# Variants of a minibinder against GlcG

The target was the GlcG protein from Gammaproteobacteria.

Target sequence: MNKTHVQVSLTLDAALVIAQAAISKGNELGVKLNAVVVDSAGNRLVSLREPGAAMPAMDFAEKKAYTAANFKIPTEKWSAVLEGQTVLANGLAQHEKVALFGGGLPVLSEGVVVGAIGVSGGKVAEDIQCAEAGIEALNALA

Starting binder sequence: SSSSEEDEELLRRFDELAKKIAKVSLEDEIKMNGKEDMTEEEKERQYQYYLKQLRITVRELYGVPQ

The predicted pose of the binder on its target:
């Protein structure tokens, strides 16, 4: 039996780049945000709150990140995935670590999801735009 | 009714959900990461990567044994 395995995940430095850029984008938009970056298993690496952002939004930012990492889709896509699936949607929405609305994005490297970002505190469109800015900032460093 | 038949139907529904999510994961990777030039072989490989992971994740979240 195998006793160990290898998992490719974001470094702390990469997670900081993503989270800081997402917060900075929020400030450009005039929105105080929470940003959470998780590894490929959904474990928290970085949690940043712009002072003035609501604390309940931090919880959603983490749930969005967890969901995007484990399901490997942007959290905005859940409405399409669960269309006509009310019972399954309700069951999934009751899970304590899951958020099924936009603002969570998987982070890919060489075709593998290595983590995710979750953003909350603005409108869903602003949360998504800031999450995208975070990933773009990381990708620009290569 | 038989719990065995209900278990089989539930497993089919979870597998259909996992397949649906895997298709969305691949489509989103292509669109959001500028990979419109993936070959059909590369797409199939990525779909199977997503599907394998999603079969596990969906069943774990609904509390169904693998």
């Amino acid at each position: 039996m195998n006793k160990t395995h290898v998992q490719v995940s974001l470094t702390l430095d990469a997670a900081l780049v993503i989270a800081q850029a997402a917060i900075s984008k929020g400030n450009e938009l005039g929105v105080k945000l929470n940003a959470v970056v998780v590894d490929s298993a959904g474990n928290r690496l970085v949690s940043l709150r712009e002072p003035g952002a609501a604390m309940p939004a931090m919880d959603f930012a983490e749930k969005k990140a967890y969901t995007a990492a484990n399901f490997k889709i942007p959290t905005e896509k859940w409405s399409a995935v669960l269309e006509g699936q009310t019972v399954l949607a309700n069951g999934l929405a009751q899970h304590e670590k899951v958020a099924l609305f936009g603002g969570g994005l998987p982070v890919l490297s060489e075709g593998v999801v290595v983590g995710a970002i979750g953003v909350s505190g603005g409108k869903v469109a602003e949360d998504i735009q800031c999450a995208e800015a975070g990933i773009e900032a990381l990708n620009a460093l290569a | 009714s038989s719990s065995s038949e209900e278990d089989e139907e539930l497993l089919r529904r979870f597998d259909e959900l996992a397949k649906k999510i895997a298709k969305v994961s691949l489509e989103d990777e292509i669109k959001m990461n500028g990979k419109e030039d993936m070959t059909e072989e590369e797409k199939e490989r990525q779909y199977q990567y997503y599907l394998k992971q999603l079969r596990i994740t969906v069943r774990e979240l609904y509390g169904v044994p693998q």

All structures and binding outcomes described here were computed rather than measured.

## S25A

The binder bearing S25A was predicted to engage the target more tightly than the starting design did. In the binder's first helix, Ser25 had made a hydrogen bond to the backbone of target Lys72, whereas alanine simply rested against that residue. Alanine favors helices and has no hydroxyl to desolvate, which may have outweighed the lost bond. This mutant became the working design.

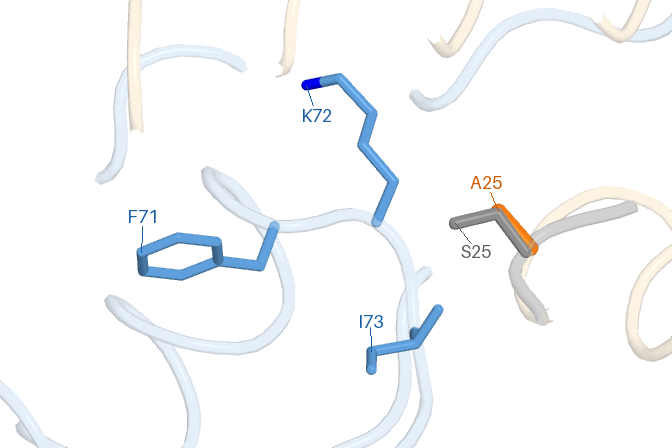
S25A beside target Phe71, Lys72 and Ile73, with the old side chain in gray, the new one in orange and target residues in blue. Each close-up shows one of several predicted models, with close polar atoms joined by dashes; the text counts only contacts that most of the models share.

## V24W

With V24W swapped in, the design ended up a far weaker binder in the prediction. Val24, in the first helix, had lain against target Ile73 and Lys77. The tryptophan could not be placed reliably, so crowding by its large ring remained only a plausible explanation. Valine was retained.

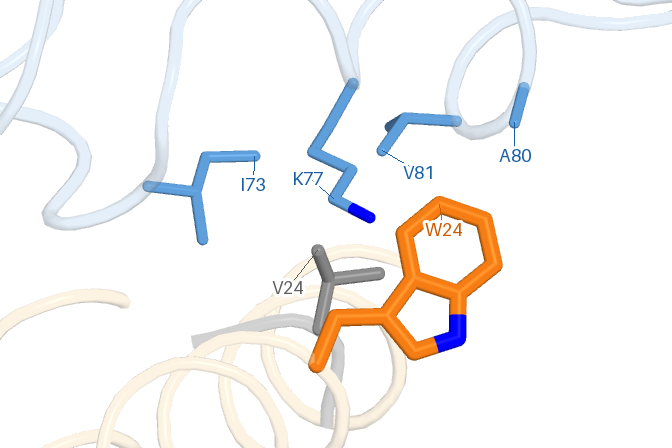
V24W with target Ile73, Lys77, Ala80 and Val81.

## L17N

L17N left the binder's computed hold on the target much looser than that of the working design. Leu17 of the first helix had touched target Leu88, while asparagine instead formed a hydrogen bond to target Gln85. A polar bond competing with water was probably poor compensation for a hydrophobic contact, and the edit was dropped.

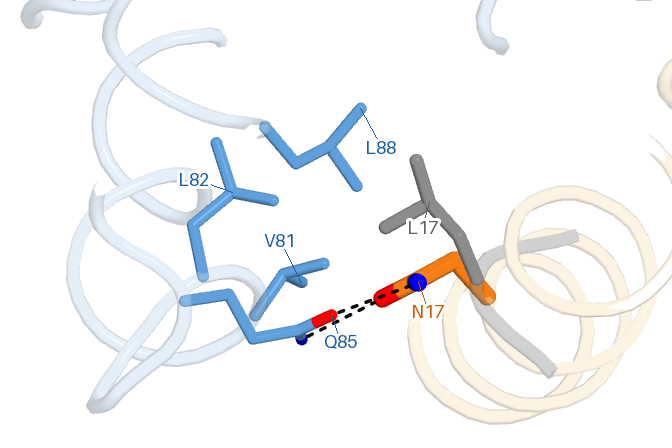
L17N near target Val81, Leu82, Gln85 and Leu88.

## Q53I

According to the prediction, the Q53I mutant bound the target about as well as the working design. At this position in the second helix, both glutamine and isoleucine leaned on target Lys72, suggesting that the contact did not depend on the amide. Gln53 stayed in the binder.

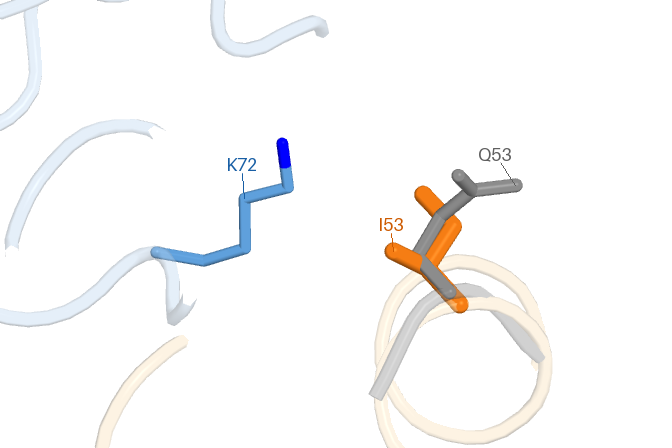
Q53I next to target Lys72.

## N33H

When N33H was introduced, the computed verdict for binding was essentially no change. Asn33 of the first helix had only grazed target Leu108. Histidine met that leucine more fully, but the added contact apparently counted for little, and the edit was not kept.

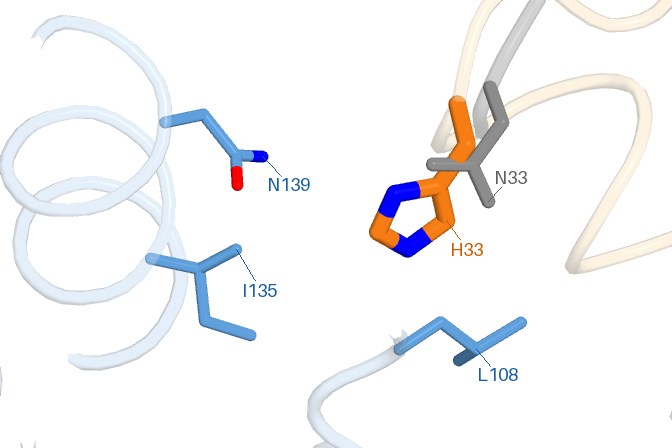
N33H with target Leu108, Ile135 and Asn139.

## D28Y

The binder bearing D28Y was predicted to engage the target far more tightly than the working design did. Asp28, in the first helix, had contacted only target Pro74. Tyrosine kept that contact, extended across target Pro106 and Leu108, and hydrogen-bonded to the Pro106 backbone. An aromatic ring with a polar tip probably suited this nonpolar patch much better than a short, charged side chain.

Elsewhere, binder Met32 came against target Leu108, while binder Lys20 lost its bond to the backbone of target Val81 and binder Tyr49 lost its interactions with target Val112 and Val113. The edit joined S25A in the working design.

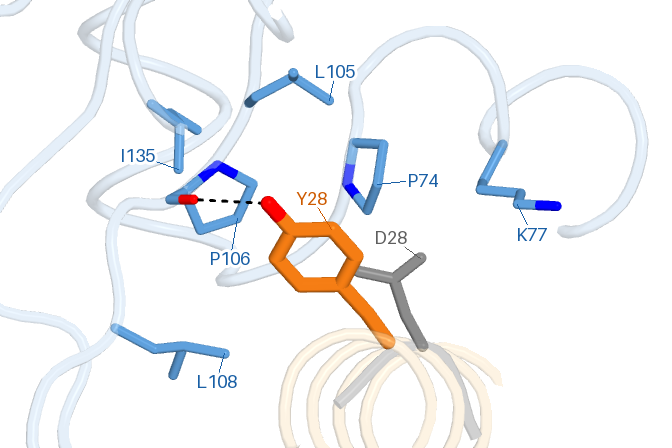
D28Y among target Pro74, Lys77, Leu105, Pro106, Leu108 and Ile135.

## Y62F

With Y62F swapped in, the mutant was expected to bind much like the working design. Tyr62 of the second helix had touched target Leu88, Gly91 and Leu92 and hydrogen-bonded to the Leu88 backbone. Phenylalanine preserved only the Gly91 and Leu92 contacts, which implied that the hydroxyl was dispensable here. The working design kept its tyrosine.

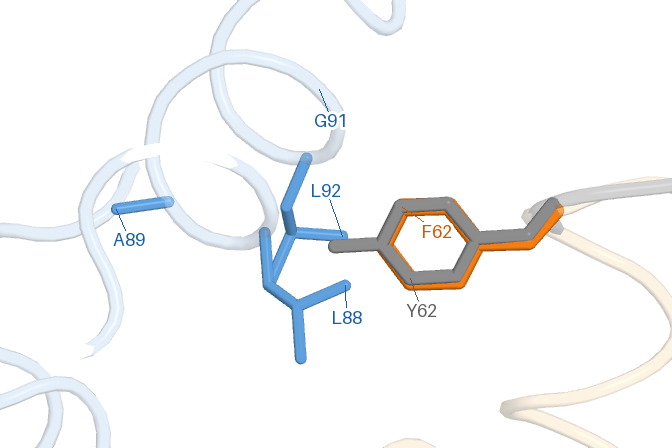
Y62F beside target Leu88, Ala89, Gly91 and Leu92.

## V24M

V24M left the modelled hold on the target looser than in the working design. Methionine gave up valine's contacts with target Ile73 and Lys77 and lay against target Ala80 and Val81. Binder Lys20 gained hydrogen bonds to the backbone of that pair and binder Ile21 reached Val81, but binder Gln53 parted from target Lys72. Together with V24W, this suggested a site suited to a compact side chain, and valine again stayed.

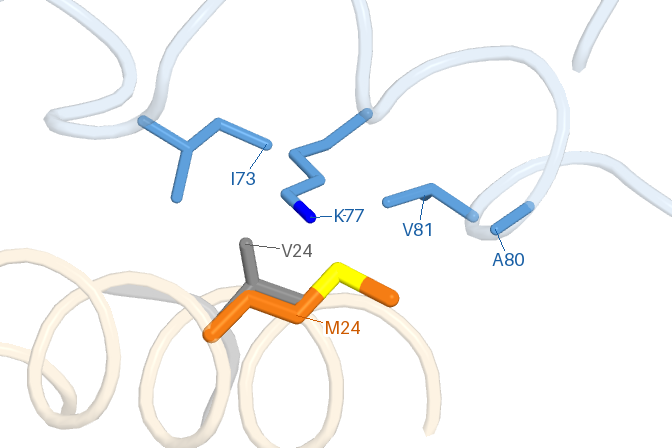
V24M with target Ile73, Lys77, Ala80 and Val81.

## Y28L

According to the prediction, the Y28L mutant bound the target far worse than the working design. Leucine touched target Pro74 and Lys77 but lost target Pro106 and Leu108, along with the backbone hydrogen bond. Binder Met32 also left Leu108. New interactions of binder Leu17, Lys20 and Thr57 with target Leu82, Val81 and Asn70, respectively, did not compensate. Hydrophobicity alone seemed insufficient here, and the edit was discarded.

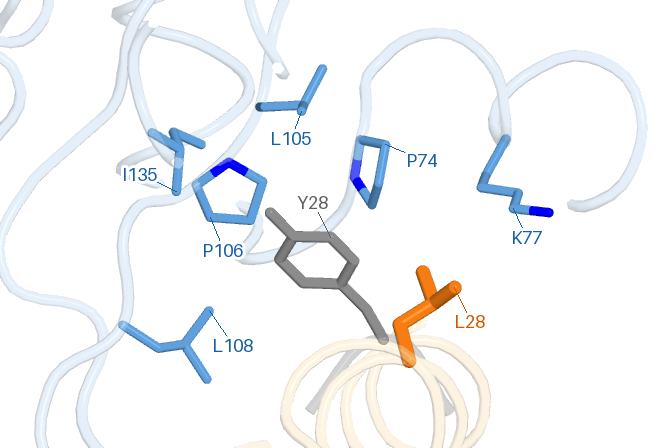
Y28L with target residues including Pro74, Lys77, Pro106 and Leu108.

## Y28V

When Y28V was introduced, the predicted verdict was impaired binding relative to the working design. Valine reached only target Pro74, and binder Met32 again lost target Leu108, although binder Lys20, Gln46 and Tyr49 gained interactions with target Val81, Gly111 and Val112, respectively. Like aspartate and leucine, valine presumably lacked the reach of tyrosine, which was retained. The contacts did not explain why valine cost less than leucine.

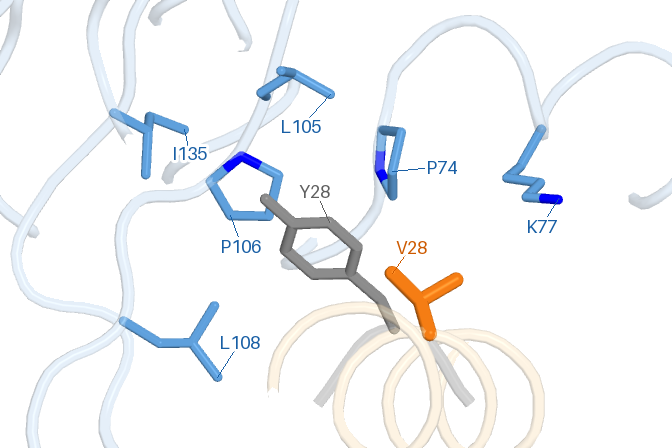
Y28V with target residues including Pro74, Pro106 and Leu108.

## L61H

The binder bearing L61H engaged the target more tightly in the prediction than the working design did. Leu61 of the second helix had sat against target Phe71, Leu92 and His95. Histidine let go of Leu92, kept the others, and both contacted and hydrogen-bonded to target Tyr66. Binder Leu17 also met target Leu82, and binder Thr57 met target Asn70. A flat ring may have fitted these aromatic surroundings better than a branched chain. The edit was carried forward.

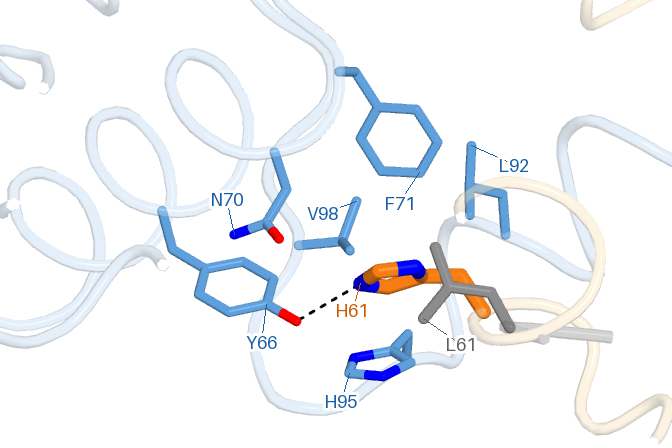
L61H among target Tyr66, Asn70, Phe71, Leu92, His95 and Val98.

## E29Q

With E29Q swapped in, predicted binding ended up close to that of the working design. Glu29 of the first helix and its neutral replacement both rested on target Leu108, so the charge seemed to matter little. The edit was not adopted.

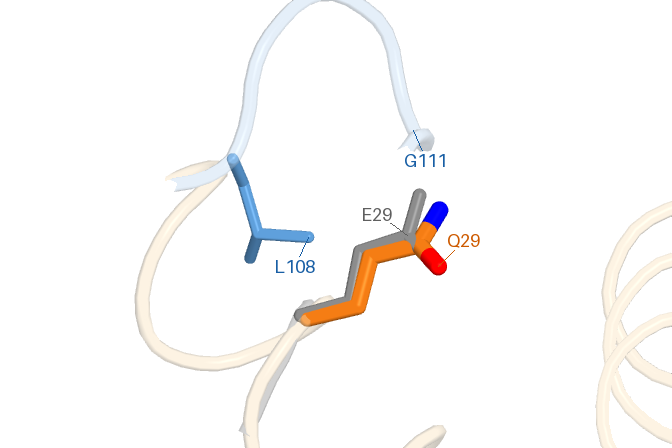
E29Q near target Leu108 and Gly111.

## I21L

I21L left the computed hold on the target about as it was. Ile21, in the first helix, had nestled among target Phe71, Ile73 and Trp78. Leucine kept these partners and added target Val81, while binder Leu54 picked up target Lys72. This hydrophobic cluster appeared to accept either branching pattern, and isoleucine remained.

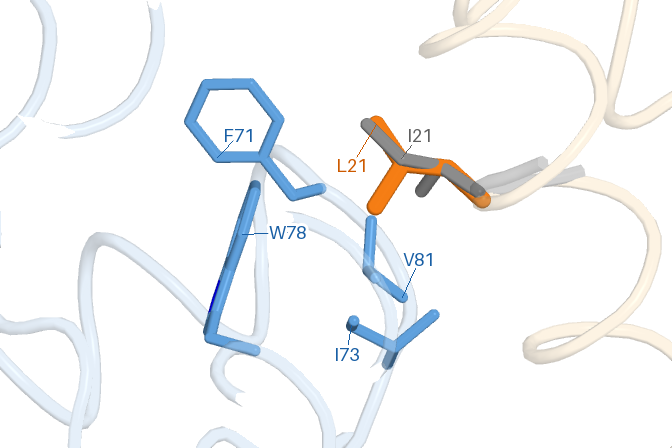
I21L among target Phe71, Ile73, Trp78 and Val81.

## H61F

According to the prediction, the H61F mutant bound much as the working design did. Phenylalanine lost the hydrogen bond to target Tyr66, but still touched target Tyr66, Phe71 and His95 and spread to Asn70, Leu92 and Val98. Broader packing may have replaced the bond, or a ring reaching Tyr66 may have been what mattered in both cases. Histidine was kept.

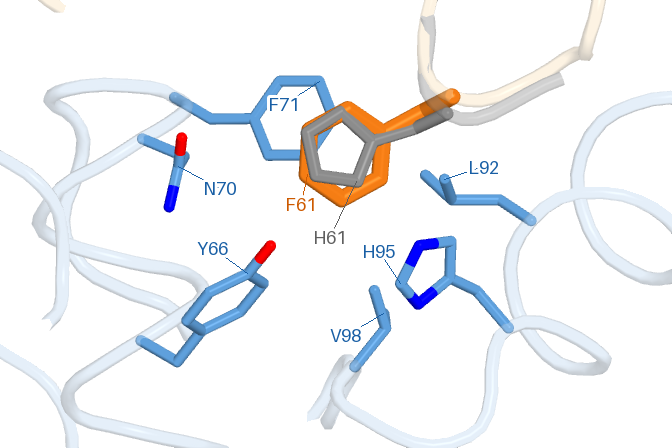
H61F among target Tyr66, Asn70, Phe71, Leu92, His95 and Val98.

## E29M

When E29M was introduced, the modelled verdict was no appreciable change in binding. Methionine maintained glutamate's contact with target Leu108 and added target Gly111. New hydrogen bonds linked binder Tyr50 to the Gly111 backbone and binder Gln53 to target Lys72. The contacts did not reveal why these additions brought no benefit, and glutamate stayed.

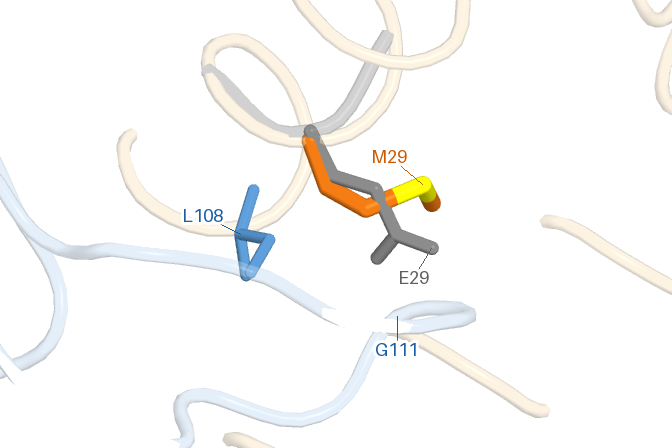
E29M near target Leu108 and Gly111.

## M32E

The binder bearing M32E was predicted to engage the target about as tightly as the working design did. Methionine and glutamate both lay against target Leu108 from the first helix. Tolerance of a charge suggested that this position was partly exposed to solvent. The edit was not carried forward.

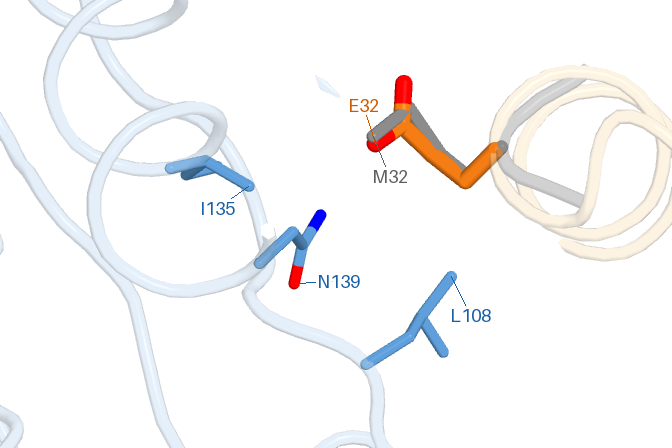
M32E with target Leu108, Ile135 and Asn139.

## S25A/D28Y/L61H

The best design overall carried S25A/D28Y/L61H. It was predicted to bind far better than the starting design, and its interface was modelled with confidence.

Final binder sequence: SSSSEEDEELLRRFDELAKKIAKVALEYEIKMNGKEDMTEEEKERQYQYYLKQLRITVREHYGVPQ

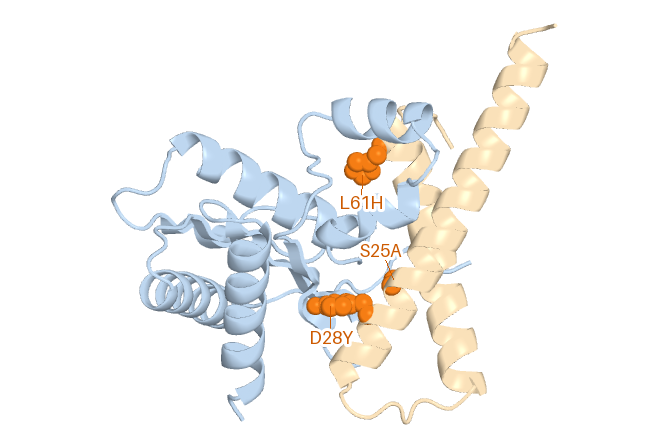
The whole final complex, with the target in pale blue, the binder in pale orange and the S25A/D28Y/L61H side chains as orange spheres.

Along the binder's first helix, the predictions favored tyrosine at position 28, spanning target Pro74, Pro106 and Leu108 and bonding to the Pro106 backbone. They also favored alanine at 25 against target Lys72, a compact valine at 24 against target Ile73 and Lys77, and hydrophobic leucine at 17 near target Leu82 and Leu88. Either isoleucine or leucine served at 21, beside target Phe71, Ile73 and Trp78. In the second helix, they favored a ring at 61, histidine or phenylalanine, reaching target Tyr66, and accepted tyrosine or phenylalanine at 62.

Binder positions 29, 32, 33 and 53 were indifferent to the replacements tried, even those that added contacts. The choices to avoid, on these predictions, were bulky or long side chains at 24, polar asparagine at 17, serine at 25, and acidic or aliphatic residues at 28 that fell short of target Pro106 and Leu108.